# Minibinder replacements at a helical patch of a molybdenum cofactor carrier

The binder covered a small patch on the molybdenum cofactor carrier from Microbulbifer: the exposed face of a helix, the loop just beyond it and a nearby arginine. Phenylalanine and valine side chains lay there among charged and polar ones.

Target sequence: MSEEIVIFRPEKIISGGQTGADIGGLLAGQRLGIATGGTAPLGYWTEIGDRPEFLKGFGLIENTSPDLEERTRENIRNADATVIFTTNPGSDGTLFTIEFCQVSGKPHLVVSPTDADRVQLVSDFILKNRPQTLNVAGNRESNSQGITEITAETIERALTR

Starting minibinder, 79 residues: MLSEEERRRARELIREAVRIYEEAENNDEAVDELFKLYREIKGNPVLVEVLLEVVKIYRESGSPEEIERRVRELLRKYQ

Backbone model:
């Protein structure tokens, strides 16, 4: 496996701590030695139950509200750019994330986990926007089986070209 | 082609978005208010485009004079 000199890397990768794309982003950070963090809903809730010890291990902090939309807004506020891994960009949760990024004036990229060009798309996006803090969002694992590892691998490869 | 009513609504939206930016104490407050406004108008693609153009002006401009110039140009587009 060849390695390339990386021109730019975020200093931090954050997410909301949900299964799927959220954990995939944190795993990529961990594998690359990039700091991780983010804001989880009150109680560190995920679709597979509350995960306080697991998410604290990535550096996530707990929001003051269990409202998932509030946690999503907080992570967008605290990042310079957002990458969204989804098989359904028209879903309510994905639209909410896109719309808040747009109104915030913050760059975002929507990426399909099945897109053959996903590594290049993420790499180009990061090089263009040079985010110090990158937010990762997208489908839950239950809605897109396998997306956790696809997200992790995609981001990991995008940052090592 | 836009109707006279749509053009008037676009101009009113531009003025409201500018007021939000100018009256907010910080960017997070402005974004929160703009998002409330966005949700009121999101069913209208013309108004969404208009709002996001104002967001773009404030994100990109380096001075109050540049903002004022670009806002006037945007208002003129919808006269």
């Amino acid at each position: 496996m060849s390695e390339e000199i990386v021109i730019f890397r975020p200093e931090k990768i954050i997410s909301g701590g949900q299964t799927g794309a959220d954990i995939g982003g944190l795993l990529a950070g961990q594998r690359l030695g990039i700091a991780t963090g983010g804001t989880a809903p009150l109680g560190y809730w995920t679709e597979i139950g509350d995960r306080p010890e697991f998410l604290k291990g990535f550096g996530l902090i707990e929001n003051t509200s269990p409202d998932l939309e509030e946690r999503t807004r907080e992570n967008i506020r605290n990042a310079d750019a957002t990458v969204i891994f989804t098989t359904n960009p028209g879903s309510d949760g994905t639209l909410f994330t896109i719309e808040f990024c747009q109104v915030s004036g913050k760059p975002h990229l929507v990426v399909s986990p099945t897109d053959a060009d996903r590594v290049q798309l993420v790499s180009d996006f990061i090089l263009k926007n040079r985010p110090q803090t990158l937010n990762v969002a997208g489908n839950r694992e239950s809605n897109s089986q396998g997306i956790t590892e696809i997200t992790a691998e995609t981001i990991e490869r995008a940052l090592t070209r | 082609m836009l109707s006279e009513e749509e053009r008037r609504r676009a101009r009113e939206l531009i003025r409201e978005a500018v007021r939000i930016y100018e009256e907010a104490e910080n960017n997070d407050e402005a974004v929160d208010e703009l998002f409330k406004l966005y949700r009121e108008i999101k069913g209208n693609p013309v108004l969404v485009e208009v709002l996001l153009e104002v967001v773009k002006i404030y994100r990109e401009s380096g001075s109050p004079e540049e903002i004022e110039r670009r806002v006037r140009e945007l208002l003129r587009k919808y006269q």

The binder met this patch mainly through helices 2 and 3. Each candidate carried one or more replacements in the binder and was compared with its parent, the best design up to that point. Nothing here was measured; all structures and outcomes are computed predictions.

## 1. D32N and V55S

Under D32N and V55S, predicted binding was far worse. In the parent, binder Asp32 formed a salt bridge with target Arg77, and binder Val55 rested against target Val103. The candidate could not be placed reliably on the target. Losing the charge, the nonpolar contact or both may have been responsible.

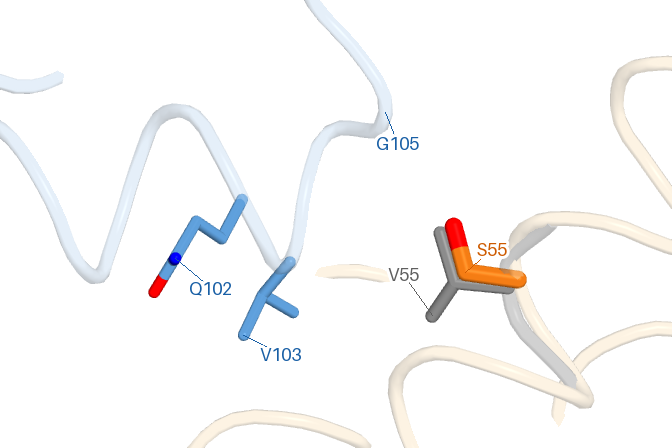
V55S laid onto the parent's pose near target Gln102, Val103 and Gly105, with the old side chain gray, the new one orange and target residues blue. Only one of the repeated predictions is pictured each time, with dashes for its possible hydrogen bonds; the text follows the consensus of the predictions, so the two can differ.

## 2. L37I

The L37I change seemed to do next to nothing for predicted binding, and the parent was kept. Although this position lay on binder helix 2, neither leucine nor isoleucine made lasting contact with the target.

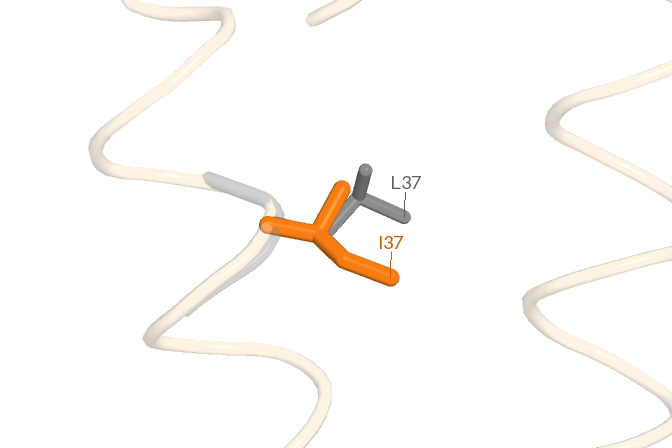
L37I, with no target residue close enough to draw.

## 3. L2I, E5S, N27Y and E53G

When the binder took on L2I, E5S, N27Y and E53G, its modelled engagement was enhanced. On helix 2, Tyr27 donated a hydrogen bond to the backbone of target Ser104, whereas the shorter asparagine had no regular partner. The other three positions stayed out of the interface. Tyrosine's reach was a plausible explanation, though N27Y was not tested alone. All four replacements passed into the new parent.

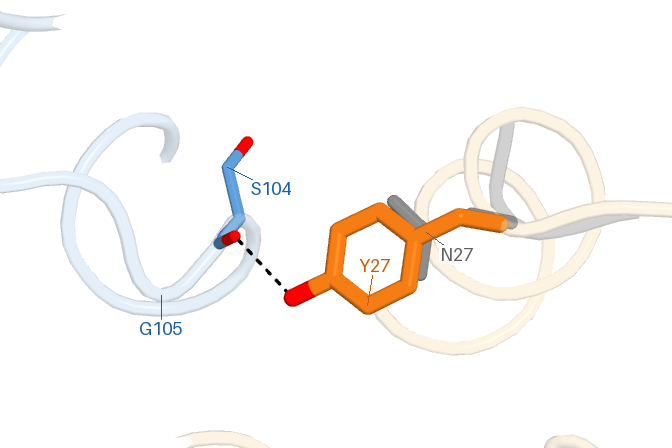
N27Y beside target Ser104 and Gly105.

## 4. L34F, Y38R, K42N and R59K

Together, L34F, Y38R, K42N and R59K disfavored predicted binding. Binder Lys42 had formed a salt bridge with target Glu99, which Asn42 hardly reached. Binder Arg38 traded tyrosine's hydrogen bond to that glutamate for a salt bridge and also bonded to target Gln102. Binder Phe34 and Val31 settled against target Val103, while Lys59 kept the contact with target Gly105. The added contacts evidently did not make a better design, and the parent stayed.

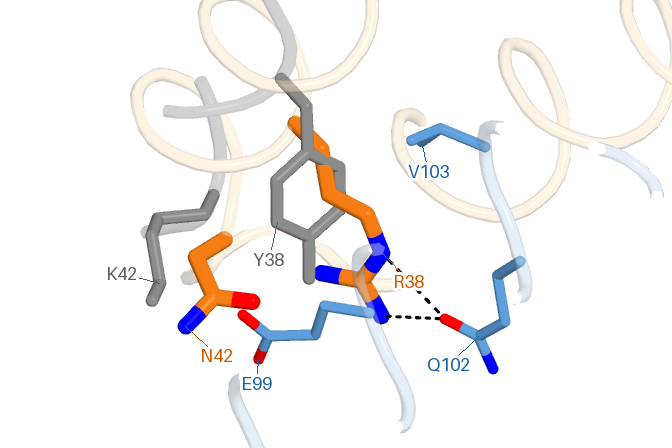
Y38R and K42N with target Glu99, Gln102 and Val103.

## 5. F35N and L52E

The F35N and L52E candidate was expected to bind far more weakly than the parent. Binder Phe35 had lain against target Phe96, Glu99, Phe100 and Val103, and binder Leu52 against target Gln102 and Val103. No dependable pose emerged with polar residues at both positions, probably because much of the interface's nonpolar core was gone.

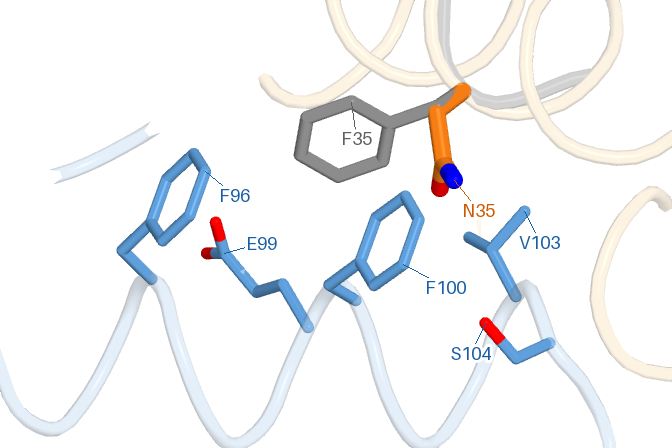
F35N laid onto the parent's pose, with target Phe96, Glu99, Phe100, Val103 and Ser104.

## 6. D32W

Predicted affinity with D32W was compromised. Binder Trp32 leaned on target Arg73 but gave up the aspartate's salt bridge to target Arg77. Binder Asp28 took over that pairing, apparently without making up the difference, which suggested that a small acid suited position 32 better than a bulky ring.

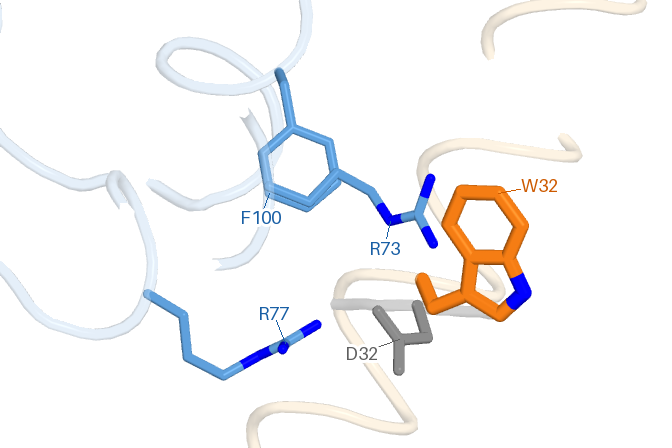
D32W among target Arg73, Arg77 and Phe100.

## 7. Y27H, D28N, V55M and R59M

Under Y27H, D28N, V55M and R59M, computed binding was far worse. Binder Asn28 and Met55 still met target Arg77 and Val103, respectively, but His27 lost the bond to target Ser104 and Met59 only grazed target Gly105. Binder Leu52 also lost its contacts, and Tyr38 its hydrogen bond to target Glu99. The losses were too widespread to assign to one replacement.

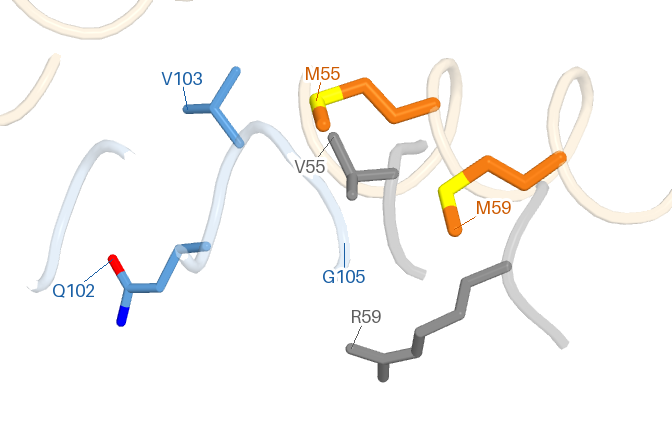
V55M and R59M near target Gln102, Val103 and Gly105.

## 8. D32L and L52F

The D32L and L52F changes seemed to hurt predicted binding badly. Binder Leu32 touched target Phe100 at the cost of the salt bridge to target Arg77. Binder Phe52 kept leucine's partners, target Gln102 and Val103. The missing charge was a likely contributor, though the larger ring may also have fitted poorly.

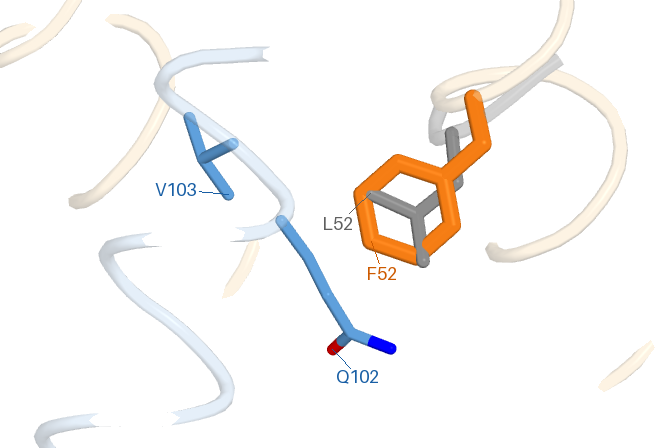
L52F against target Gln102 and Val103.

## 9. V31W

Once the binder took on V31W, its predicted engagement was severely impaired. Binder Val31 had nestled against target Phe100 and Ser104. The candidate adopted a different pose, with its tryptophan hydrogen-bonded to target Thr46 and lying on target Ile48, Gly49 and Arg51. The original site probably had no room for an indole ring.

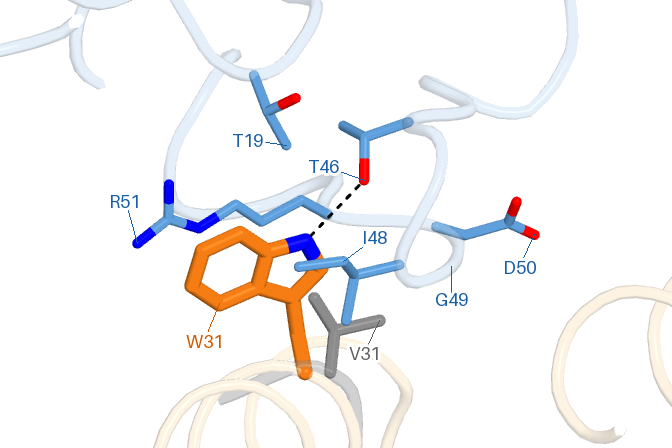
V31W with the parent laid onto the new pose, near target Thr19, Thr46, Ile48, Gly49, Asp50 and Arg51.

## 10. F35D and R59Q

F35D and R59Q, both within the binding region, strongly disfavored modelled binding. Binder Asp35 paired with target Arg73 but kept only target Phe100 of the ring's former partners. Binder Gln59 stayed on target Gly105 and added a hydrogen bond to its backbone. The new polar bonds were probably a poor substitute for burying an aromatic ring.

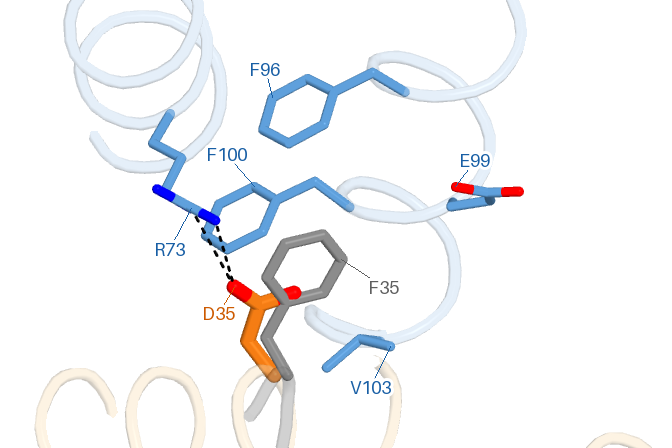
F35D with target Arg73, Phe96, Glu99, Phe100 and Val103.

## 11. D28Q, V31S, D32N and L52S

With D28Q, V31S, D32N and L52S, the candidate was expected to bind much more weakly than the parent. It lacked both acids that had faced target Arg77. Serines also replaced the nonpolar side chains that had covered target Phe100 and Ser104 from helix 2, and target Gln102 and Val103 from helix 3. Its placement was too uncertain to reveal new contacts.

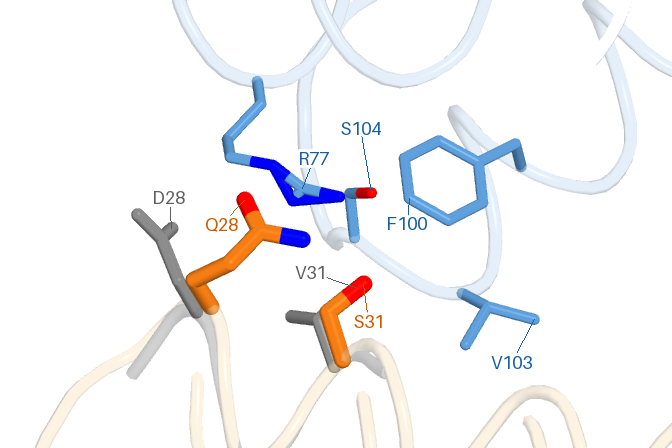
V31S and D28Q laid onto the parent's pose, with target Arg77, Phe100, Val103 and Ser104.

## 12. A10V, Y27N, L51I and L52K

Computed affinity with A10V, Y27N, L51I and L52K was compromised. Binder positions 10 and 51 made no sustained target contact before or after. Binder Asn27 lost the bond to target Ser104, Tyr38 lost its bond to target Glu99, and Lys52 merely brushed target Gln102, abandoning target Val103. New packing on that valine by binder Val31 and Leu34 apparently did not compensate.

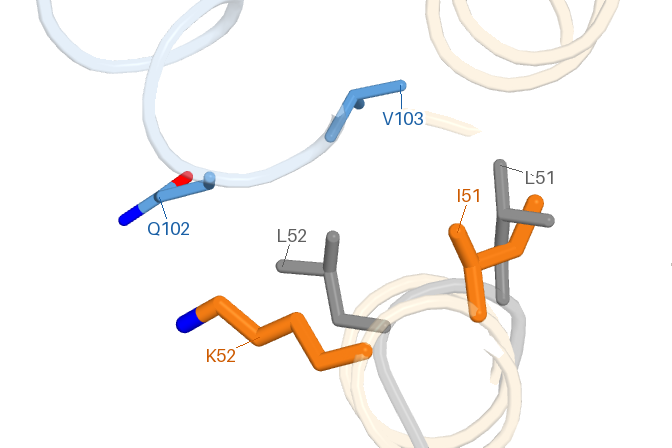
L52K and L51I near target Gln102 and Val103.

## 13. V55A

Under V55A, predicted binding was better, and this candidate became the parent. Alanine scarcely reached target Val103, but binder Leu34 now packed there. Binder Tyr38 switched its hydrogen bond from target Glu99 to Gln102, while Tyr27 lost its bond to target Ser104 and Leu52 its contact with target Gln102. The helices may have settled differently, but these mixed changes did not clearly explain the gain.

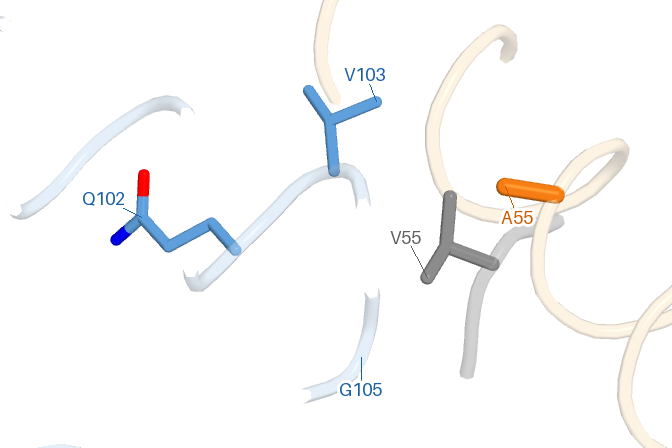
V55A beside target Gln102, Val103 and Gly105.

## 14. E49S and A55V

The E49S and A55V changes seemed to hurt modelled binding. Binder position 49 remained outside the interface, and the restored valine only skimmed target Gln102, Val103 and Gly105. The contacts lost elsewhere with V55A returned, those gained with it disappeared, and binder Asp32 lost a salt bridge that it made to target Arg73 in the parent. Ala55 was retained in the binder.

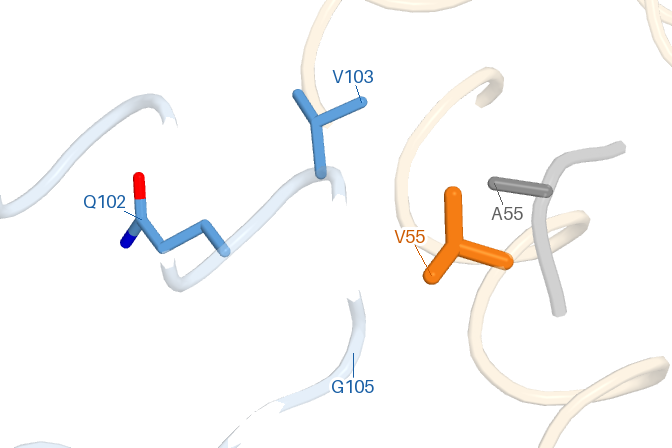
A55V beside target Gln102, Val103 and Gly105.

## 15. R15E and E23G

When the binder took on R15E and E23G, its predicted engagement was roughly preserved. Both positions lay on helix 1 and had no persistent target contact in either form, which probably explained why even a charge reversal mattered little. Neither replacement was carried forward.

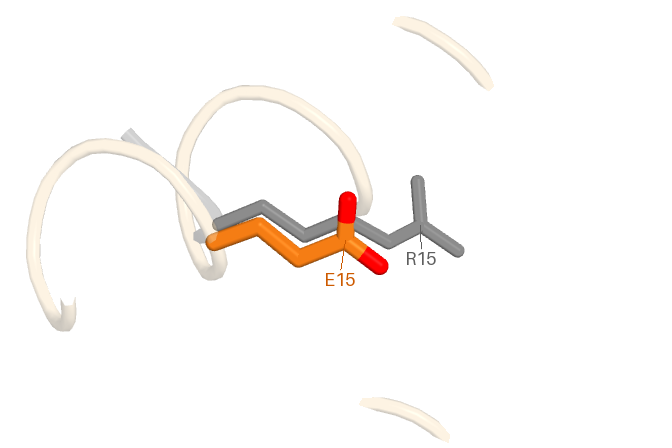
R15E, with no target residue near enough to show.

## 16. R59V

R59V, on helix 3 at the edge of the binding region, strongly disfavored predicted binding. Arginine had rested on target Gly105, whereas the shorter valine only grazed target Ser104 and Gly105. Binder Tyr38 lost its bond to target Gln102, although Tyr27 regained target Ser104 and Leu52 regained target Gln102. With alanine at binder position 55, helix 3 may have offered too little bulk here.

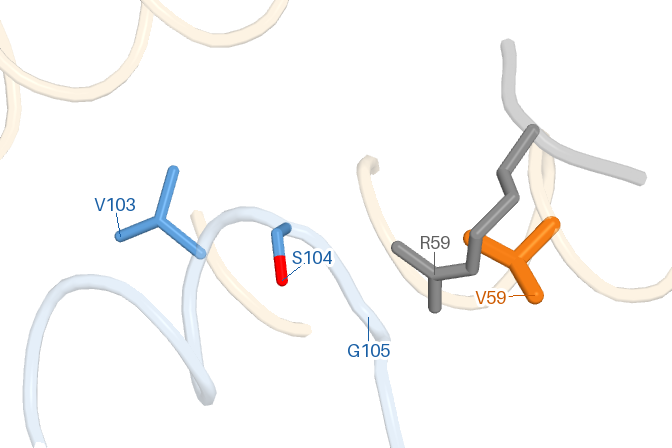
R59V near target Val103, Ser104 and Gly105.

## 17. V31A, F35V, L52F and R59L

The candidate with V31A, F35V, L52F and R59L was expected to bind far more weakly than the parent. It found no convincing pose. Shrinking binder Val31 and Phe35 plausibly uncovered target Phe100 and its neighbours, though the replacements facing target Val103 and Gly105 could also have contributed.

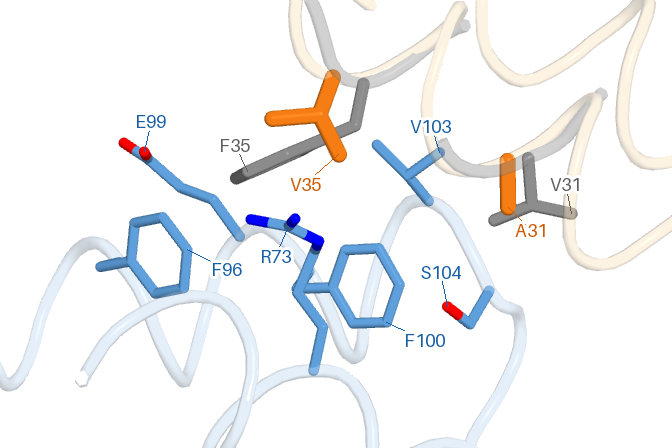
F35V and V31A laid onto the parent's pose, with target Arg73, Phe96, Glu99, Phe100, Val103 and Ser104.

## 18. A55V and R59V

Predicted affinity with A55V and R59V was improved, making this the new parent. Binder Val55 sat against target Val103, and Val59 took arginine's place on target Gly105. Binder Tyr27 and Leu52 recovered their contacts with target Ser104 and Gln102. Binder Asp32, Leu34 and Tyr38 lost theirs with target Arg73, Val103 and Gln102, respectively.

R59V alone had fared far worse on the same parent, so its effect depended on position 55. The two valines, one helical turn apart, may have formed a joint surface that fitted the end of the target helix.

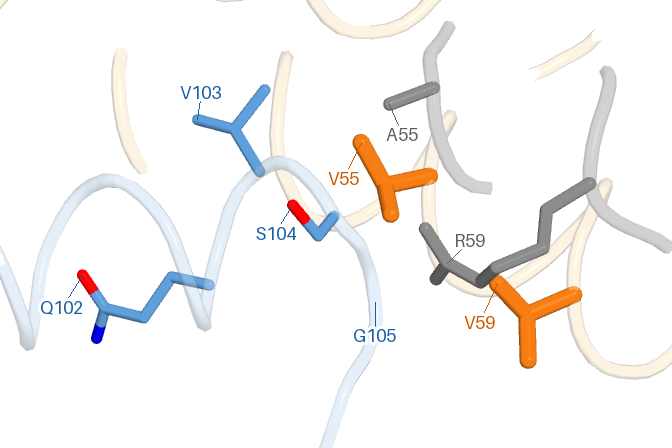
R59V and A55V with target Gln102, Val103, Ser104 and Gly105.

## 19. K42Y and L52K

Under K42Y and L52K, computed binding was far worse, and the parent was kept. Binder Tyr42 offered nothing in place of lysine's salt bridge to target Glu99. Binder Lys52 made only glancing contact with target Gln102, where leucine had covered both that residue and target Val103. Either loss could have mattered.

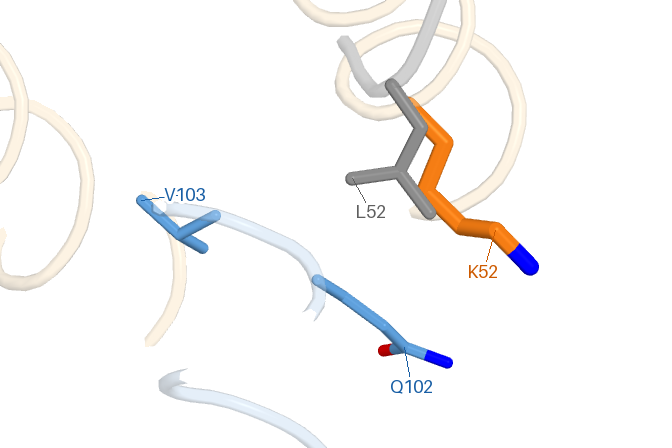
L52K near target Gln102 and Val103.

## The resulting design

Candidate 18 was the best overall and was predicted to bind far better than the start. It carried L2I, E5S, N27Y, E53G and R59V, with position 55 back at its original valine.

Final sequence: MISESERRRARELIREAVRIYEEAENYDEAVDELFKLYREIKGNPVLVEVLLGVVKIYVESGSPEEIERRVRELLRKYQ

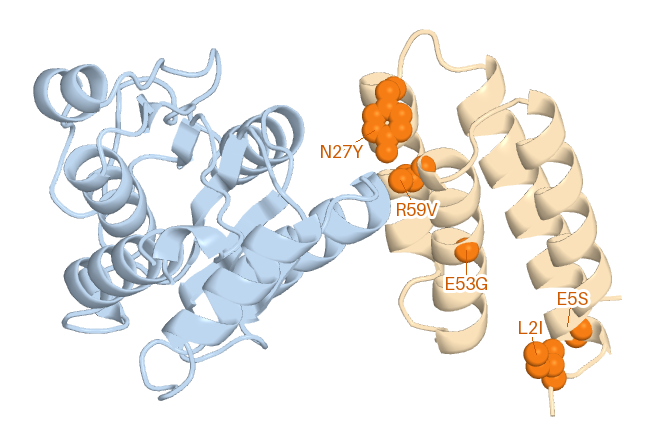
The whole final complex, with the target pale blue, the binder pale orange and side chains that differ from the start as orange spheres.

## What the target wanted

The predictions favored a nonpolar core. Binder Phe35 spanned target Phe96, Glu99, Phe100 and Val103, compact Val31 fitted against target Phe100 and Ser104, and Leu52 covered target Gln102 and Val103. Around it they favored complementary polar groups: binder Asp32, with Asp28 nearby, facing target Arg77, and binder Lys42 and Tyr38 facing target Glu99. Binder Tyr27 reached the backbone of target Ser104, although one improved candidate managed without that bond.

Binder positions 55 and 59 were best treated as a pair, with two valines preferred and alanine plus valine strongly disfavored. The predictions also argued against tryptophan at binder position 31 and removing the acid at 32. Small or polar residues at 35, polar residues at 52 and loss of the lysine at 42 fared poorly too, though only in candidates with several replacements.